Recognizing a protein surface that mixes charges with exposed rings poses a chemical problem: a binder must cover the nonpolar atoms while compensating every polar group that it strips of water. The site in this case, on a GGDEF domain-containing protein from Streptomyces, was largely helical and set glutamates and a lysine beside a tryptophan, histidines and a stretch of loop backbone. The binder was a nanobody. All structures and binding outcomes described here came from a structure prediction model, and none was measured experimentally.

Target sequence: MSLIQPLVAAAPLAVGWTAHGLLFRRRLSAARSCPLTQLLTRDGWEKAALRRILRGGAAVAVIDLDDFKAVNDTFGHAAGDAVLKATGHGLHLWAGASNGTAGRLGGDEFALVMTADNFESGIEQLHELLTAPIDWQGLQLQVGASIGAVPADGLTLSQALAHADKAMYWEKATSGRSGRRGHRQHQAAVEGRPEVTQ

Starting nanobody: QLQLVESGGGLVQAGGSLRLSCTASGSALRMGWFRQGPGKEREFVASIKRVGGRTYYVDSVKGRFTISRDNAKNTLYLQMNSLKSEDTAVYYCAALGFYGGVLSDHWGKGTRVTVSS

Modelled complex:
Amino acid sequence: MSLIQPLVAAAPLAVGWTAHGLLFRRRLSAARSCPLTQLLTRDGWEKAALRRILRGGAAVAVIDLDDFKAVNDTFGHAAGDAVLKATGHGLHLWAGASNGTAGRLGGDEFALVMTADNFESGIEQLHELLTAPIDWQGLQLQVGASIGAVPADGLTLSQALAHADKAMYWEKATSGRSGRRGHRQHQAAVEGRPEVTQ
Amino acid sequence: QLQLVESGGGLVQAGGSLRLSCTASGSALRMGWFRQGPGKEREFVASIKRVGGRTYYVDSVKGRFTISRDNAKNTLYLQMNSLKSEDTAVYYCAALGFYGGVLSDHWGKGTRVTVSS
Repeated sequence: MSLIQPLVAAAPLAVGWTAHGLLFRRRLSAARSCPLTQLLTRDGWEKAALRRILRGGAAVAVIDLDDFKAVNDTFGHAAGDAVLKATGHGLHLWAGASNGTAGRLGGDEFALVMTADNFESGIEQLHELLTAPIDWQGLQLQVGASIGAVPADGLTLSQALAHADKAMYWEKATSGRSGRRGHRQHQAAVEGRPEVTQ
Repeated sequence: QLQLVESGGGLVQAGGSLRLSCTASGSALRMGWFRQGPGKEREFVASIKRVGGRTYYVDSVKGRFTISRDNAKNTLYLQMNSLKSEDTAVYYCAALGFYGGVLSDHWGKGTRVTVSS
């Protein structure tokens, strides 16, 4: 019996293992990416963010779109989806330029890991990008953005996210937007100020 | 702990001016002014970004109040012009900074501004 028969029988098994490995990697990638925004999901982003933080010199940001529910309520869910897609595209490009990665945490909430160098100036530029009007089906769609960002050196990912979340609610409280009280967490953070003498 | 010390409050006639100061004991990520008037909830007044110098104001003070910041001195200022009786309040300096490794809100004790008509 020649070596040819064992080789022929082994080729289908090798092809099967390779195809299984590629399908498994595709399933892992799909579970880690949001199909609407093409950003990483929460789990995918957290793994990437941890790796980036371990290299040092990283900052972490959390992002919430202001008045996103109002876009859905006024113009329908297709308009809201257009806003999320534009946000995802902007975050993806901006994060790439910062040796970082963006993710969608759920709904209108996003996260970003990036280089810490001059991150405050970069966040101001990102805010301008995210709040630019979006042309959609002859309509001008616009949302605000609340962005909290902190340096991550010396912090766990959980600590960095908690600090970034606090910074984000500070931004909501100090933006000068009177009468915008659509977010209960925003109001609770403001109401949690120290007691005054009574 | 990050400490905030306000000064510059007082009694002033309507149409007059005051300048409030707030000195922080260290660097803060964010700083701003809030106020609480008689029978009112505490409200945001003004803030300034550390980078770029972008300013934000509540509508009722736009054009009359000017916020500024000296980062080298960790000092925040509020120039209040054309004061009205509605501006009567306790003015608080607030900052976002670290305490015990936790990012938290820090508040001054406040400085009283009384505008007589």

Residues are numbered sequentially along each chain, not by an antibody scheme. Those named from 120 upward belong to the target, and all others to the nanobody. Each round mutated the current lead, the best design up to that point, and was judged against it.

The first round combined Tyr56Asn, just beyond CDR2, with Phe98Tyr in CDR3. Tyr56 had rested against the target's Ser175, and Phe98 against His163. Together the mutations were expected to enhance affinity, and both were carried forward. Asn56 kept the Ser175 contact and added a hydrogen bond to the backbone of Thr174, while Tyr98 only grazed Val150, Pro151 and His163. The nanobody's Arg30 lost its salt bridge to Glu120. A short amide may have suited the exposed backbone, although this round could not apportion the credit.

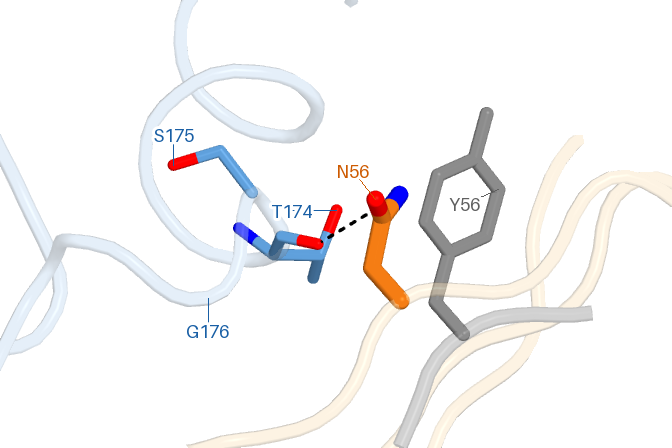
Tyr56Asn beside Thr174, Ser175 and Gly176, with the old side chain in gray, the new one in orange and the target's residues in blue. Throughout, dashed lines are the polar contacts of just the one model drawn; the discussion ignores those that don't recur across predictions.

Round two tested Arg50Asn in CDR2, where the arginine had formed a salt bridge with the target's Glu120. Predicted affinity was essentially unchanged, and the current lead kept Arg50. Asn50 found no lasting partner, and the nanobody's Phe34 lost its contact with Thr174. The ion pair apparently contributed little, as often happens when both charges can be well hydrated apart.

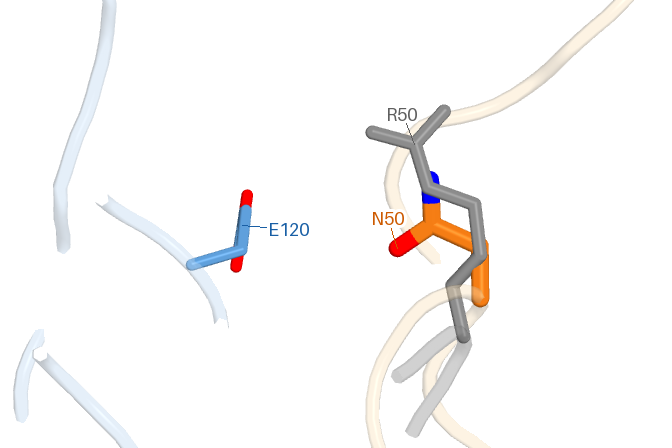
Arg50Asn, shown with the target's Glu120.

In round three, Leu96Tyr replaced a CDR3 leucine that lay against the target's Lys166, Ala167 and Trp170. The mutation was expected to reduce affinity greatly and was dropped. Tyrosine touched the same residues, but the nanobody's nearby Ala94 no longer met Trp170. A longer, rigid ring probably fitted this helical surface less snugly than branched leucine did.

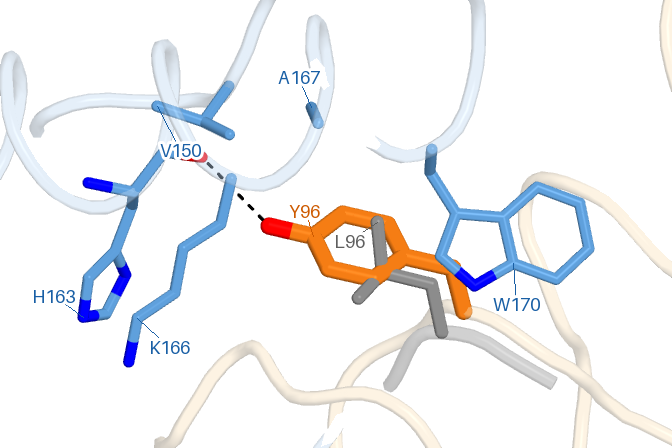
Leu96Tyr among the target's His163, Lys166, Ala167 and Trp170.

Round four paired Arg54His in CDR2 with Ala95Ile at the base of CDR3. Arg54 had made a salt bridge to the target's Glu124 and leaned on His127, whereas Ala95 had just brushed Trp170. A steep reduction in affinity was expected, and neither mutation was kept. The variant could not be placed reliably on the target, so its contacts were unknown. Either the loss of a long cation or the added bulk at position 95 could have been responsible.

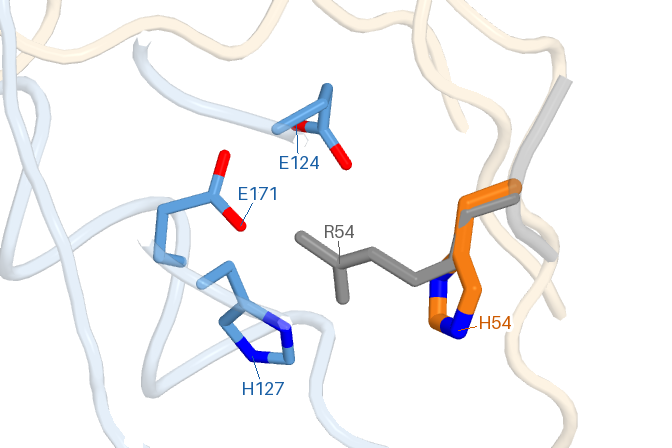
Arg54His, with the variant overlaid on the earlier design's pose, near the target's Glu124, His127 and Glu171.

Arg54Leu and Leu103Tyr followed in round five, replacing the same partner of Glu124 and His127 along with a CDR3 leucine that contacted the target's His163. This pair was expected to reduce affinity sharply, so the current lead stood. No dependable binding geometry emerged. Leucine cannot form an ion pair and tyrosine might have crowded His163, but the two effects could not be separated.

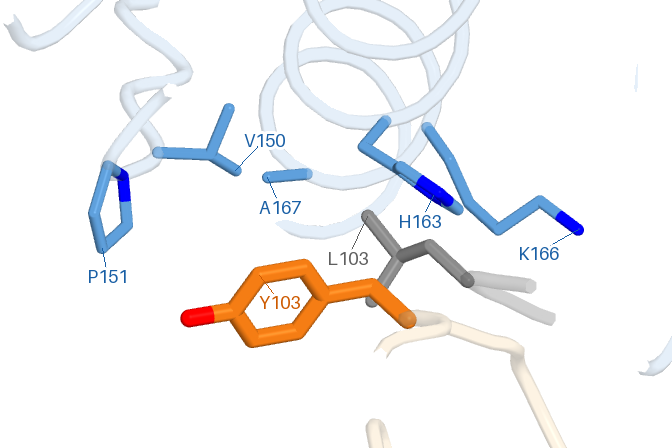
Leu103Tyr with the target's Val150, Pro151, His163, Lys166 and Ala167.

Round six brought Arg30Thr to CDR1. The arginine had lain against the target's Trp170 and formed a salt bridge with Glu171. The change was expected to enhance affinity, and the variant became the current lead. Thr30 retained the tryptophan contact and gave up the ion pair. A compact residue plausibly covered the indole at lower cost than a long, flexible one that had to be ordered and partly desolvated.

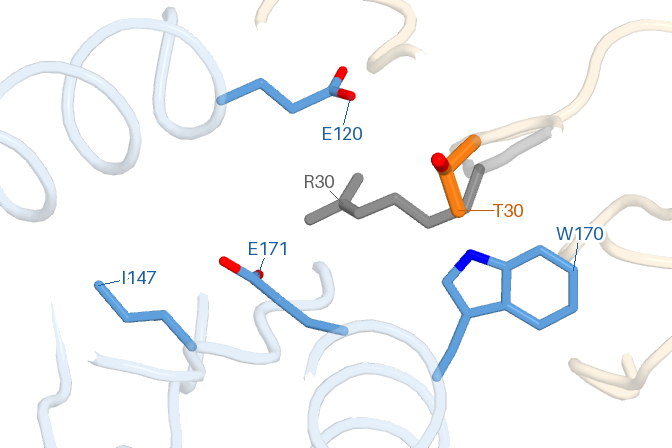
Arg30Thr near the target's Glu120, Ile147, Trp170 and Glu171.

That threonine, in contact with Trp170, was replaced in round seven by the mutation Thr30Met. Reduced affinity was expected, and Thr30 stayed. Methionine reached both Trp170 and Glu171, while the nanobody's Trp107 lost contact with Pro194. The result fitted a preference for a short side chain here, perhaps because a longer one intruded on the glutamate's surroundings.

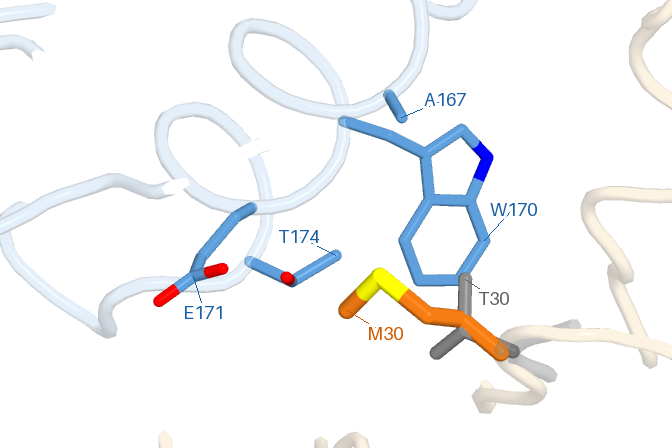
Thr30Met alongside the target's Ala167, Trp170, Glu171 and Thr174.

Round eight introduced Thr30Tyr and Asn56Tyr, at positions that had touched the target's Trp170 and Ser175, respectively. The combination was expected to reduce affinity by a wide margin and was discarded. Both tyrosines pressed against Glu171 and hydrogen-bonded to it, and Tyr30 still met Trp170. Elsewhere the nanobody's Tyr98 gained contact with Pro151, and its Asp105 parted from Trp170. The rings may have crowded the carboxylate at a price their hydrogen bonds did not repay, though this round isolated neither.

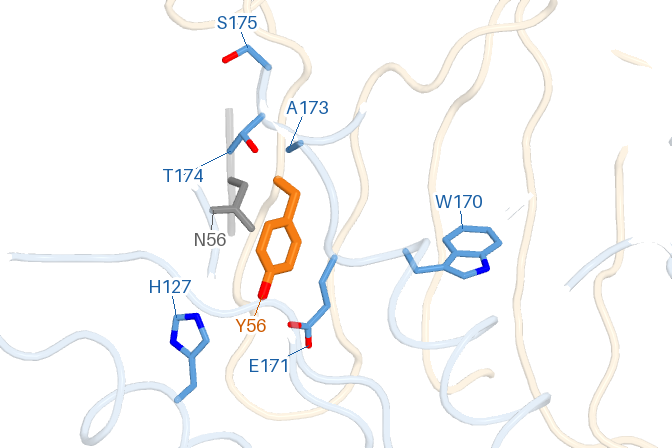
Asn56Tyr with target residues including Trp170, Glu171, Thr174 and Ser175.

In round nine, Asp105Tyr altered a residue near the end of CDR3 that had formed a salt bridge with the target's Lys166 and contacted Trp170. Predicted affinity fell steeply, and the aspartate was retained. The modelled complex was too uncertain to show new contacts. Removing the lysine's countercharge and forcing a ring in beside the tryptophan were both plausible causes.

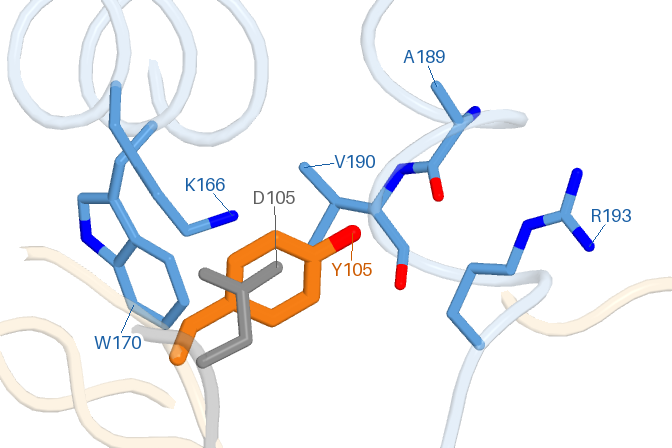
Asp105Tyr, superimposed on the earlier design's pose, near the target's Lys166, Trp170 and Arg193.

Round ten made Asn56Tyr alone, again replacing the asparagine that rested on the target's Ser175. The single mutation was expected to reduce affinity strongly and was rejected. Tyr56 hydrogen-bonded to Glu171 and lay against Glu171, Thr174 and Ser175. Broader contact had thus brought no benefit, possibly because the ring shielded the glutamate from water and cationic partners. This mutation could have accounted for round eight by itself, which left the effect of Tyr30 unresolved.

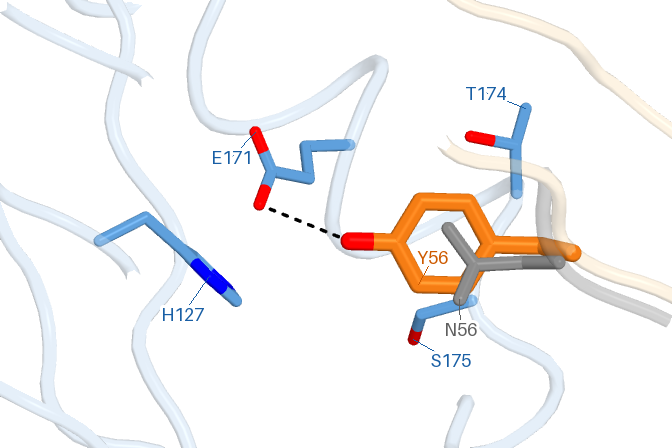
Asn56Tyr beside the target's His127, Glu171, Thr174 and Ser175.

Leu29Met, in round eleven, changed a CDR1 leucine that only skimmed the target's Glu120. Enhanced affinity was expected, and Met29 joined the current lead. It made glancing contact with Glu120 and Ala149, while the nanobody's Arg42 lost contact with Pro194 and its Asp105 with Trp170. Flexible methionine may have settled more easily at the rim of the interface, but the contacts did not explain the gain.

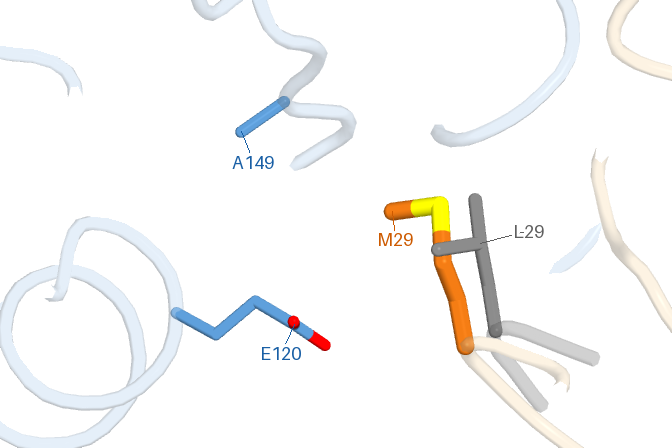
Leu29Met with the target's Glu120 and Ala149.

Round twelve applied Ala95Gln to the alanine at the fringe of the target's Trp170. The mutation was expected to reduce affinity severely, and Ala95 remained. No trustworthy pose was obtained. Since alanine offered the target so little directly, its value probably lay in being small enough for the base of CDR3 to pack properly.

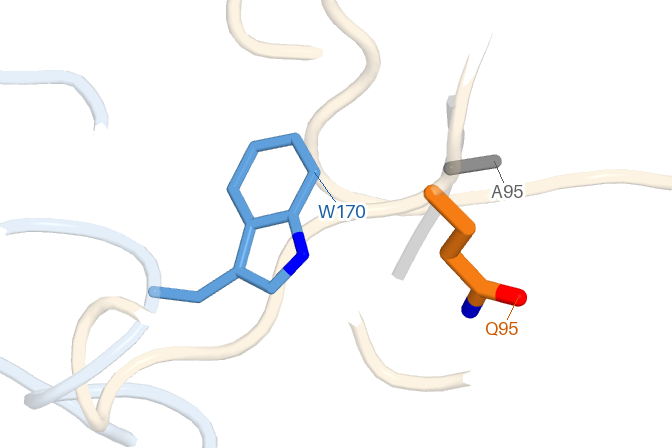
Ala95Gln, overlaid on the earlier design's pose, beside the target's Trp170.

Round thirteen tested Arg54Lys. In the current lead, Arg54 formed salt bridges with both Glu124 and Glu171 of the target and lay against His127. A large reduction in affinity was expected, so arginine was kept. Lys54 scarcely reached Glu124, and the losses spread: the nanobody's Arg50 lost its salt bridge to Glu120, Val51 left Ser121 and Asn56 left Ser175, although Arg42 regained Pro194. Positive charge alone seemed insufficient. Arginine's broad, planar guanidinium can span carboxylates and lie against a ring in a way that lysine's ammonium cannot.

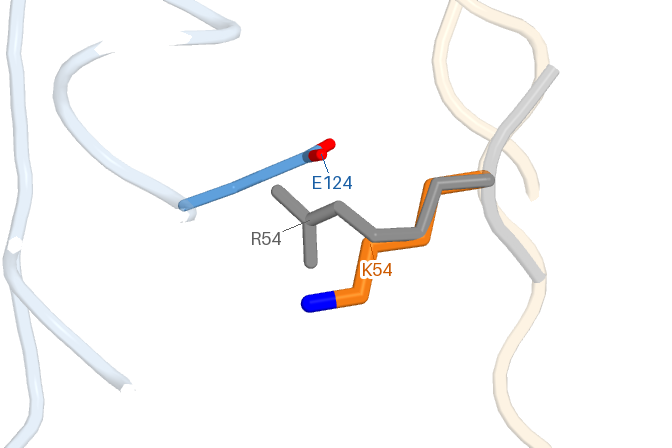
Arg54Lys near the target's Glu124, with the old nanobody superimposed on the new pose.

In round fourteen, Lys49Gln replaced a CDR2 lysine that ran along the target's Glu124 and formed an ion pair with Glu171. The substitution was expected to reduce affinity greatly and was set aside. Gln49 kept only a faint contact with Glu124, while the nanobody's Trp107 picked up Glu191. A neutral amide presumably left the glutamates' charge poorly compensated.

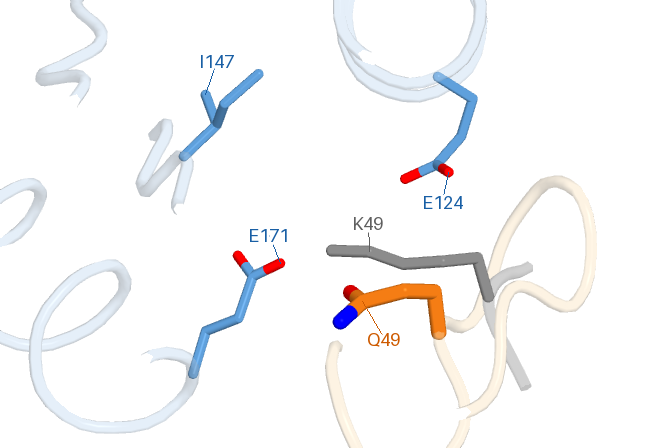
Lys49Gln among the target's Glu124, Ile147 and Glu171.

Round fifteen made Ala95Asp, exchanging the methyl group that brushed the target's Trp170 for an acidic side chain. Predicted affinity dropped sharply, and the current lead was unchanged. Asp95 had no persistent target contact, and the nanobody shifted: Met29 settled against Glu120, but Thr30 left Trp170, Phe34 left Thr174 and Phe44 left Gly176. As with glutamine, a larger residue here appeared to disturb how the surrounding surface was presented.

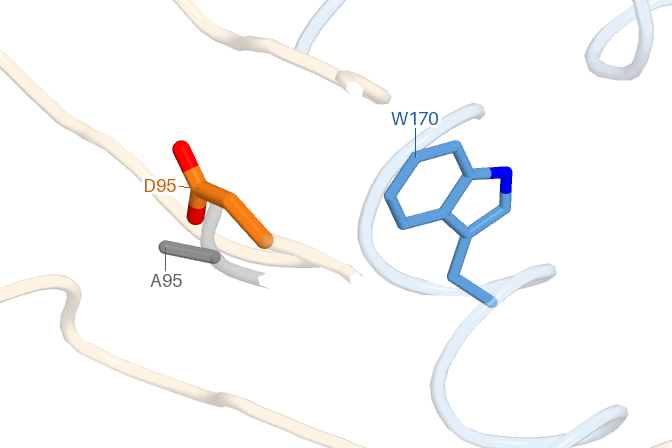
Ala95Asp, shown with the target's Trp170.

Tyr98Arg, in round sixteen, replaced the CDR3 ring that now rested on the target's Pro151. It was expected to reduce affinity heavily and was not adopted. The variant's position on the target was left uncertain. Aromatic rings pack well against proline, and arginine may have sacrificed that fit while bringing a positive charge toward the target's Lys166.

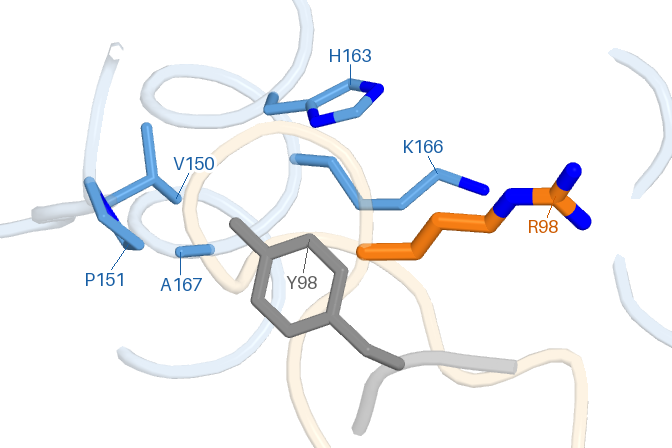
Tyr98Arg, overlaid on the earlier design's pose, near the target's Val150, Pro151, His163 and Lys166.

The best design overall was the one from round eleven, carrying Leu29Met, Arg30Thr, Tyr56Asn and Phe98Tyr. Together these were expected to enhance affinity greatly over the starting nanobody, with moderate confidence in the modelled interface.

Final nanobody: QLQLVESGGGLVQAGGSLRLSCTASGSAMTMGWFRQGPGKEREFVASIKRVGGRTNYVDSVKGRFTISRDNAKNTLYLQMNSLKSEDTAVYYCAALGYYGGVLSDHWGKGTRVTVSS

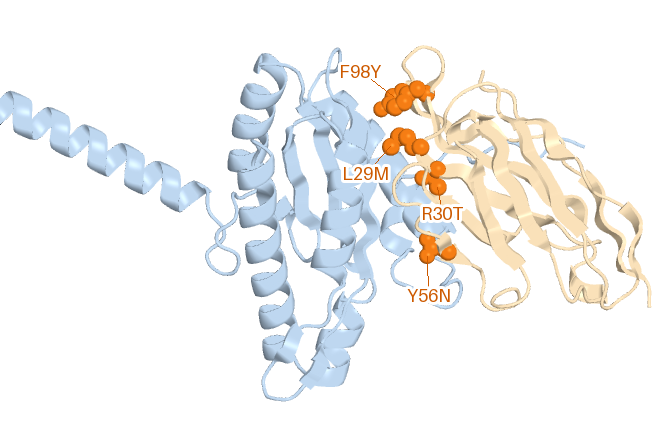
The whole final complex, with the target in pale blue, the nanobody in pale orange and the side chains that differ from the start as orange spheres.

For this target, the predictions favored precisely placed cations facing Glu124 and Glu171. The nanobody's Lys49 did far better than a neutral amide, and its Arg54 far better even than lysine, whereas the salt bridge from Arg50 to Glu120 appeared dispensable. Near the target's Lys166, aspartate was preferred to tyrosine at position 105.

Around the target's Trp170 and the following loop, they favored modest side chains: threonine at nanobody position 30, leucine at 96 and asparagine at 56, the last joining Ser47 in hydrogen bonding to the backbone of Thr174. Tyrosine at 98 suited Pro151 far better than arginine did, and methionine was preferred to leucine at 29 for unclear reasons. The nanobody's Phe34, Phe44, Val51, Leu103 and Trp107 completed the packing, though none was tested alone. The changes to avoid, on these predictions, were enlarging Ala95, lengthening residue 30, placing tyrosine at 56, 96 or 105, and disturbing the cations at 49 and 54.